Student: A threonine in a target loop meets both chains of this antibody Fv. The target is a DUF4176 domain-containing protein from Lactococcus: MKNNKNWLSIGTTVLLEGATQPLMIVGRYQLDDENNVYDYVGVLNPQGFEDAKSMYLFNERAISEIIFKASATDYEEAYLDKLNDFIEGEK

The starting binder, heavy chain (HC) and light chain (LC), is: VH: EVQLVESGGGLVQPGGSLRLSCAASGFTFSNYYMHWVRQAPGKGLEWVASIYVLLGDIYYADSVKGRFTISADTSKNTAYLQMNSLRAEDTAVYYCARQDPVPGKRVGGDDFYWGQGTLVTVSS VL: DIQMTQSPSSLSASVGDRVTITCRASQDIKNSLAWYQQKPGKAPKLLIYSASSLQSGVPSRFSGSRSGTDFTLTISSLQPEDFATYYCQQHSSSSGILTFGQGTKVEIK

Predicted structure:
Amino acid sequence: MKNNKNWLSIGTTVLLEGATQPLMIVGRYQLDDENNVYDYVGVLNPQGFEDAKSMYLFNERAISEIIFKASATDYEEAYLDKLNDFIEGEK
Amino acid sequence: EVQLVESGGGLVQPGGSLRLSCAASGFTFSNYYMHWVRQAPGKGLEWVASIYVLLGDIYYADSVKGRFTISADTSKNTAYLQMNSLRAEDTAVYYCARQDPVPGKRVGGDDFYWGQGTLVTVSS
Amino acid sequence: DIQMTQSPSSLSASVGDRVTITCRASQDIKNSLAWYQQKPGKAPKLLIYSASSLQSGVPSRFSGSRSGTDFTLTISSLQPEDFATYYCQQHSSSSGILTFGQGTKVEIK
């Protein structure tokens, strides 16, 4: 049994509480420049990626709606297992 | 590298008109809310108007509806506030501000930038 | 129309004091609230977004919290540079309307 956080898959599009437009998730378990941990990093929907500075960090509790939930590939499931193992080892 | 430079403030008589400009640099102008926020001498902050060019959204405070017009010229990366029928209570420092359209923490730079402000004085 | 009621309008404090400032929304705004600091002659500076999230570069002595429609900004140990006026601001982007609290002036005792 995996002892896991249930991550939303890359490509999942969410609306944050108080947002004008959605974000598409492009990363999980992200750190800011002060080493604070965030659940996700996303890019604006519909614009997509513009540059590295135009991405947004947020936690799952900020999500008010899942507009499109992407399915995980076998590659992503394997990656998330390793990510969860890494997070468990940080305790 | 994000800069907002307001201009166009000055002294004007009641009933007059003035056009403020907010020249933006360092970012794609149309992807953000651009706001005008004013602060009367010794008073708090008061939102005036907003534009979000990408979605075509424009909003005004009740106190300025019908008198002020916000607009943008994306080719010049500039927002404008046309102020007509000016009153003494419109006297304030007018700031333009950029707001991200989402509340998440921006990876690079701030989620909200302010210009330096431009003073509008409406007096006889 | 959402109204933000901020209190107190002013307070006096000494360096090292714990300071709390409150804002009450007239209706449920979830976490759509920001806190700003403004010093005389300067533009406002964002401190807290989404009720409790610390803006990059803001010292960790600042924190925000929410209980229903009541929001609190806390400065755990006041520093000389923290004497300023603080504003709460509702930032729902669903309407593009911004609403500011009346401000709280934090003065040296």

How should I read what follows?

Tutor: All the structures and binding outcomes come from computation, not measurement. That threonine is target T20. Numbering is sequential along each chain, and residues without HC or LC belong to the target. Each trial is compared with the baseline, the best design so far.

Student: HC P101, in CDR-H3, hydrogen-bonds backbone to backbone with T20 and touches Q21 and L44. What does P101R do?

Tutor: The predicted effect is strongly negative, with no reliable binding arrangement. Proline probably stiffens the loop where a long, charged arginine fits poorly.

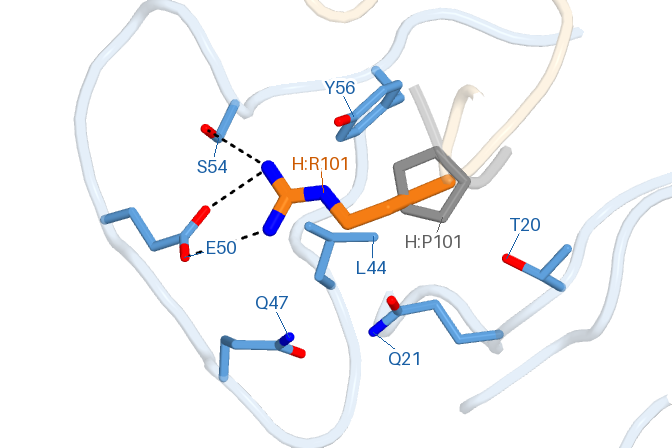
HC P101R near target T20, Q21 and L44, with the old side chain gray, the new one orange and target residues blue. Each close-up shows one of several predicted models, with close polar atoms joined by dashes; some don't hold up in repeat predictions, and the text doesn't count them.

Student: HC L54, in CDR-H2, rests against Q47. How about L54V?

Tutor: Its predicted effect is strongly negative, and placement becomes uncertain. Valine may be too short to reach Q47.

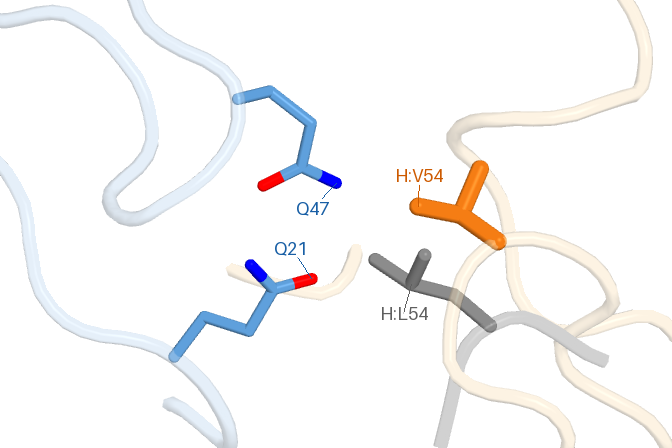
HC L54V with target Q21 and Q47.

Student: LC I29, in CDR-L1, has no lasting target contact. What about I29R?

Tutor: The predicted effect is sharply negative, leaving no dependable complex. Contacts don't explain it, though isoleucine may support the loop that presents LC K30 and LC N31 to E17.

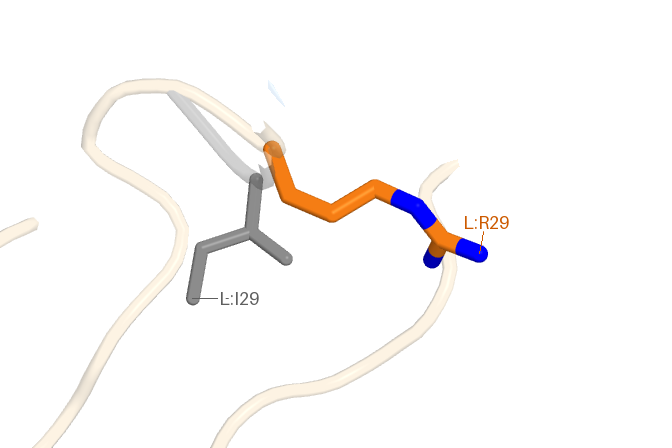
LC I29R, with no target residue close enough to draw.

Student: HC Y33, in CDR-H1, lies against T20 and hydrogen-bonds to it. And Y33A?

Tutor: Strongly negative in the prediction, with no clear docking. Alanine supplies neither ring nor hydroxyl, which probably leaves T20 poorly held.

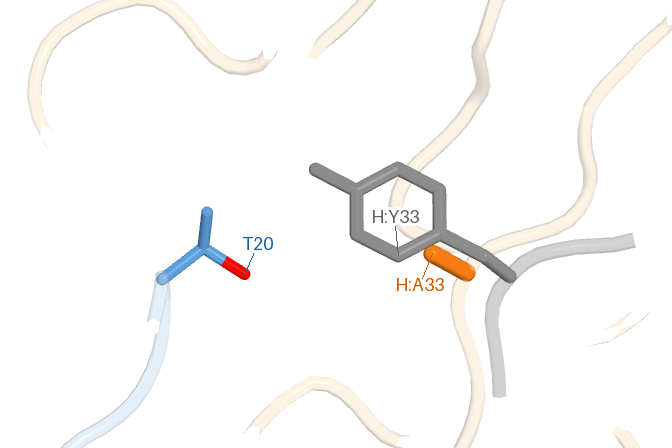
HC Y33A with target T20.

Student: What if HC L54, beside Q47, undergoes L54F?

Tutor: The predicted effect is positive, and this becomes the baseline. The ring touches P46 as well as Q47, although HC P101 and HC V102 lose contact with Q21. A broad, flat side chain seems to suit this loop's proline ring and glutamine amide.

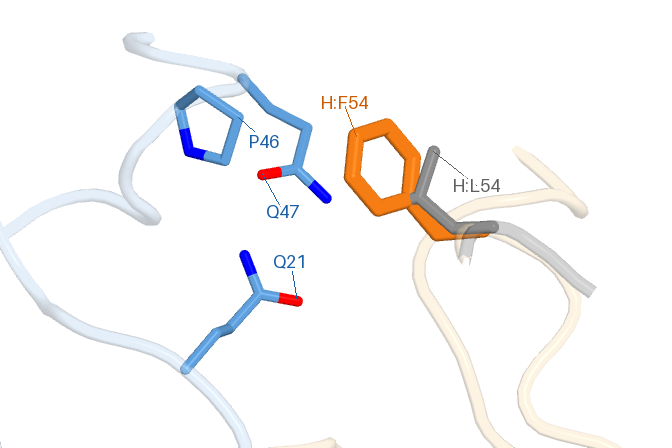
HC L54F with target Q21, P46 and Q47.

Student: HC N31 hydrogen-bonds to Q47 and E50. HC Y52 touches T20 and Q21, hydrogen-bonding to the latter. What do N31Q and Y52D do together?

Tutor: They have a large negative predicted effect and yield no trustworthy arrangement. A longer amide may misalign its bonds, and aspartate lacks the ring, but their contributions can't be separated.

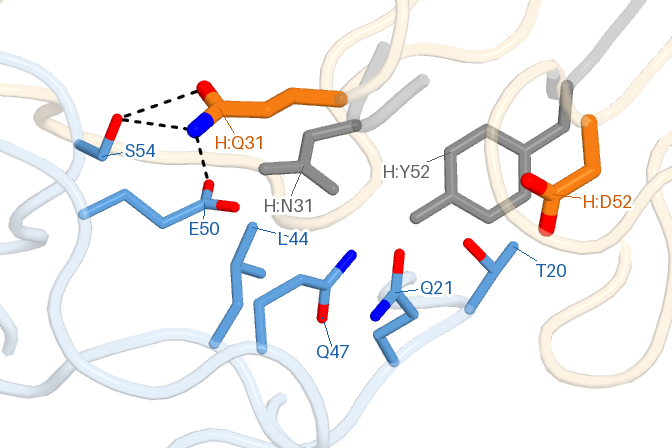
HC N31Q and Y52D with target T20, Q21, Q47 and E50.

Student: HC Y33F removes the hydroxyl from the ring that contacts T20. What happens?

Tutor: The predicted effect is negative. The ring stays against T20 but the hydrogen bond disappears, suggesting that the hydroxyl matters.

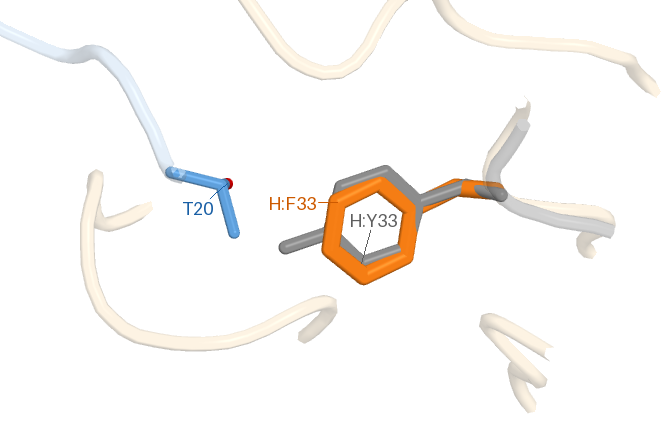
HC Y33F with target T20.

Student: HC Y52 contacts T20 and Q21. HC V107 touches M55 and L57, pairing with the M55 backbone, and the LC S93 backbone bonds to T20. What about HC Y52V, HC V107D and LC S93R together?

Tutor: Here the predicted effect is strongly negative, and the binder shifts. HC V52 and HC D107 make no lasting contact, while LC R93 touches L15 and forms a salt bridge with E65. That new pair apparently can't offset the lost anchors, though no single replacement can be blamed.

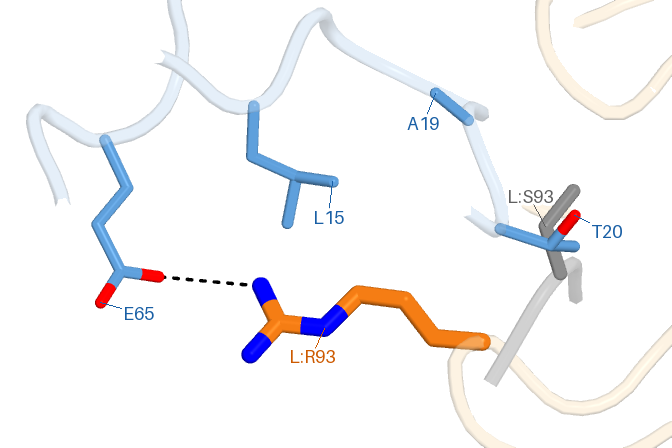
LC S93R with target L15, A19, T20 and E65, the old binder overlaid for comparison.

Student: HC T28 hydrogen-bonds to E50, and HC F54 covers P46 and Q47. HC K105 forms a salt bridge with D32 and a backbone bond with L57. How do T28I, F54L and K105Y fare together?

Tutor: The combined predicted effect is strongly negative. HC I28 only touches E50, HC L54 keeps both neighbours, and HC Y105 retains the backbone bond but turns toward L16, Y56, F58 and A62. HC Y33 also loses its T20 bond. The lost polar contacts may together explain the drop.

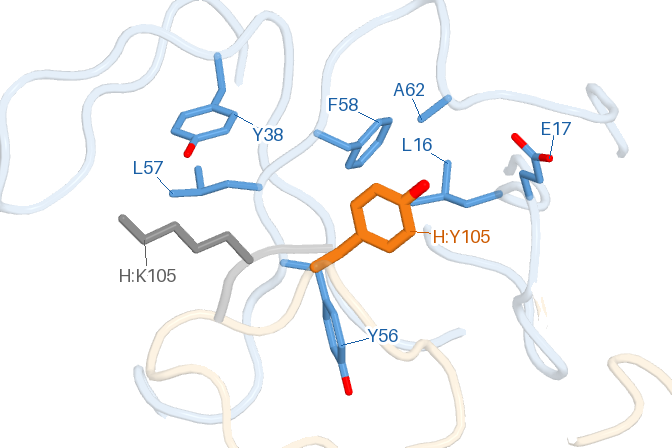
HC K105Y with target L16, Y56, L57, F58 and A62.

Student: HC F54 meets P46 and Q47, HC P101 meets T20 and L44, and LC S93 bonds to T20. What follows from HC F54R, HC P101A and LC S93L?

Tutor: A large negative predicted effect, without a credible complex. Losing the ring, loosening CDR-H3 or crowding T20 could each contribute.

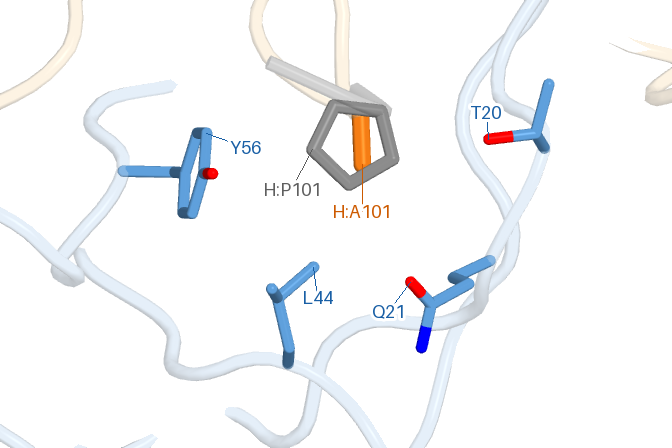
HC P101A with target T20, Q21, L44 and Y56.

Student: HC G104 only grazes L16, Y56 and L57. HC V107 sits on M55 and L57, and LC H91 has no regular target contact. What about HC G104A, HC V107R and LC H91F?

Tutor: The predicted effect is positive, and all three enter the baseline. HC A104 rests on Y56. HC R107 keeps valine's contacts and adds hydrogen bonds to Q30 and the L31 backbone, while LC F91 stays off the target. Arginine's long stem plausibly covers the hydrophobic patch as its tip reaches polar partners, but the credit belongs to the set.

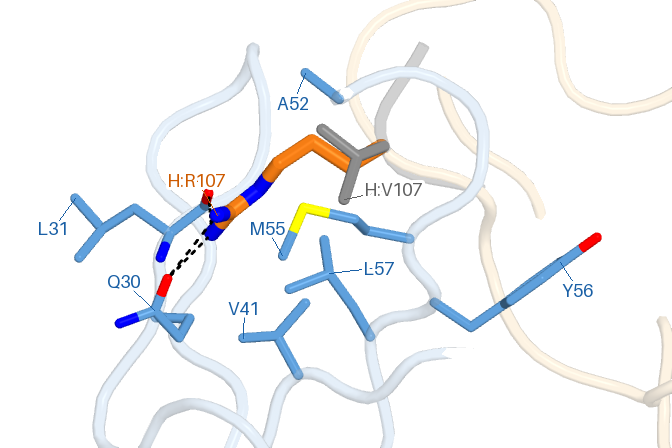
HC V107R with target Q30, L31, M55 and L57.

Student: HC K105 still pairs with D32 and the L57 backbone. What does K105Y do alone?

Tutor: On its own, the predicted effect is negative. Tyrosine lies against D32, Y38 and L57 and keeps the backbone bond. The salt bridge goes, however, and HC R107 loses its Q30 bond and M55 packing. Those losses apparently outweigh the added surface.

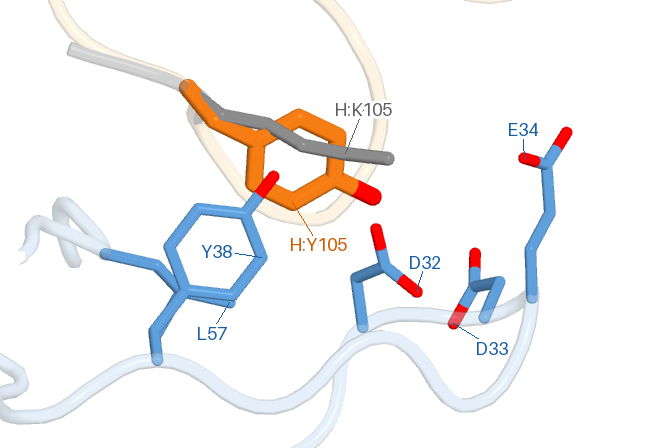
HC K105Y with target D32, Y38 and L57.

Student: HC Y52 touches T20 and hydrogen-bonds to Q21. And Y52F?

Tutor: Negative, by prediction. Phenylalanine keeps T20 but loses Q21. Although HC R106 gains bonds to S54 and Y56, the hydroxyl seems more valuable.

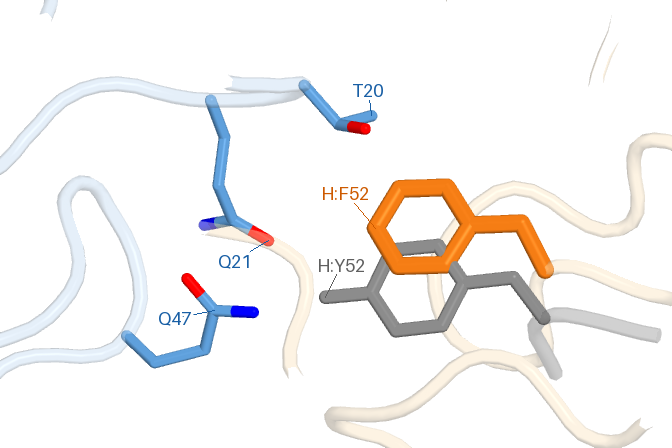
HC Y52F with target T20, Q21 and Q47.

Student: Suppose HC K105, the partner of D32 and L57, changes along with HC G109, which has no stable contact. What do K105Y and G109E give?

Tutor: A positive predicted effect, so both join the baseline. HC Y105 again meets D32, Y38 and L57. HC E109 forms a salt bridge with K53, which also gains a bond from the HC G26 backbone. Since K105Y alone is unfavorable, G109E appears to make the difference, probably through that charge pair.

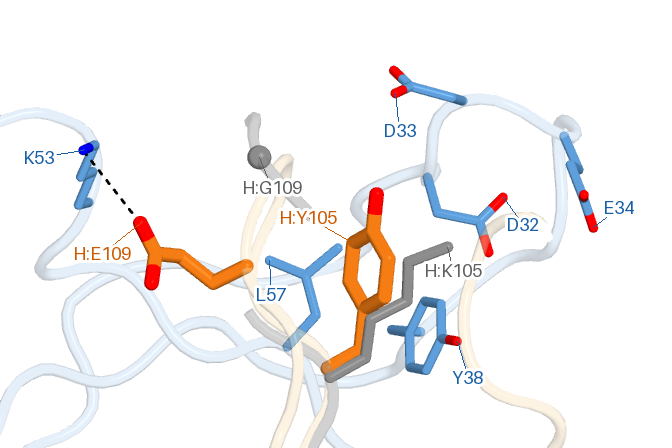
HC K105Y and G109E with target D32, Y38, K53 and L57.

Student: HC Y52 contacts T20 and Q21, and HC Y105 contacts D32, Y38 and L57. What about Y52F with Y105F?

Tutor: The predicted effect is strongly negative, and no convincing complex emerges. Losing the Q21 bond probably contributes. HC Y105 shows no side-chain hydrogen bond, so contacts don't explain the size of the drop.

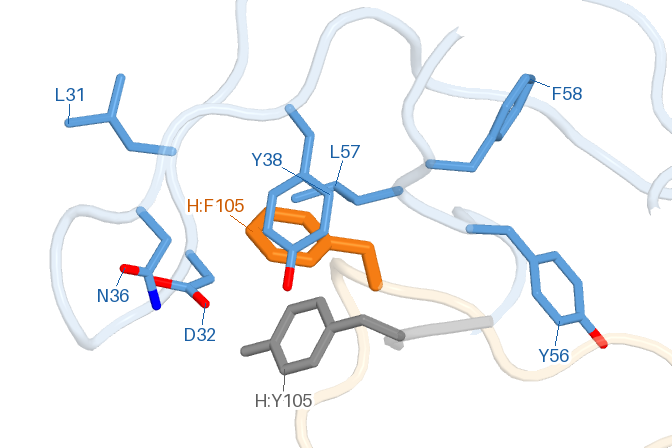
HC Y105F with target D32, Y38 and L57.

Student: HC Y33 bonds to T20, and LC S93 now simply touches it. How do HC Y33F and LC S93A fare?

Tutor: Their predicted effect is negative. Both still touch T20, but the tyrosine's hydrogen bond is gone, as is the bond from HC T28 to E50. This matches Y33F alone, leaving the role of S93A unclear.

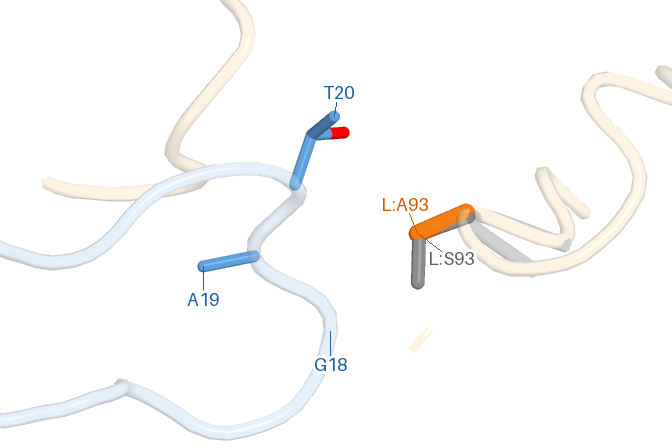
LC S93A with target G18, A19 and T20.

Student: Could HC Y33T supply a hydroxyl in place of the tyrosine that bonds to T20?

Tutor: The predicted effect is negative. Threonine makes no lasting target contact, and bonds from CDR-H1 to E50 and K53 disappear. The hydroxyl probably needs the ring's reach, though contacts don't explain why alanine costs more.

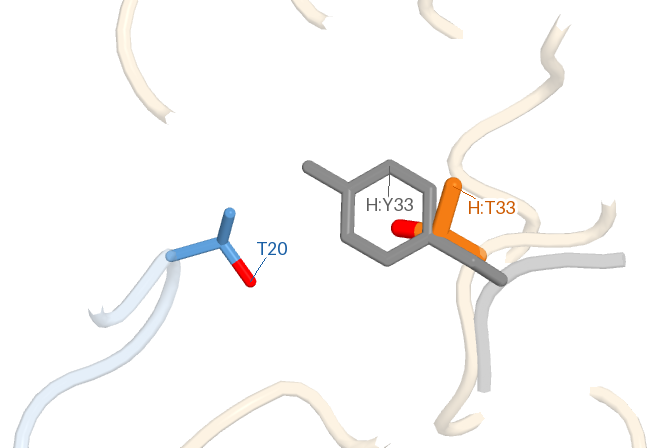
HC Y33T with target T20.

Student: Which design is best overall?

Tutor: The one carrying HC L54F, G104A, K105Y, V107R and G109E, plus LC H91F. It has a confidently modelled interface and is predicted to bind far better than the start: VH: EVQLVESGGGLVQPGGSLRLSCAASGFTFSNYYMHWVRQAPGKGLEWVASIYVFLGDIYYADSVKGRFTISADTSKNTAYLQMNSLRAEDTAVYYCARQDPVPAYRRGEDDFYWGQGTLVTVSS VL: DIQMTQSPSSLSASVGDRVTITCRASQDIKNSLAWYQQKPGKAPKLLIYSASSLQSGVPSRFSGSRSGTDFTLTISSLQPEDFATYYCQQFSSSSGILTFGQGTKVEIK

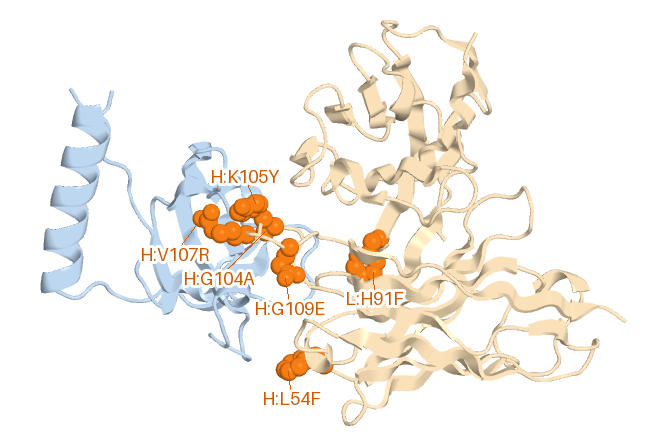
The whole final complex, target pale blue and binder pale orange, with side chains that differ from the start as orange spheres.

Student: So what does this target want?

Tutor: The predictions favor tyrosines at HC 33 and HC 52, whose hydroxyls reach T20 and Q21, and phenylalanine at HC 54 against P46 and Q47. Small polar side chains at HC 28 and HC 31 serve E50 and Q47, while CDR-L1 holds E17.

In CDR-H3, they favor proline at HC 101, compact hydrophobic residues at HC 102 to 104 around A19 and Y56, and an acid at HC 109 facing K53. Arginine at HC 107, which ends up paired with D33, and tyrosine at HC 105 are supported only in combination.

They disfavor removing the hydroxyls at HC 33 and HC 52, shortening HC 33 or HC 54, putting arginine at HC 101 or LC 29, and giving up the D32 salt bridge without compensation.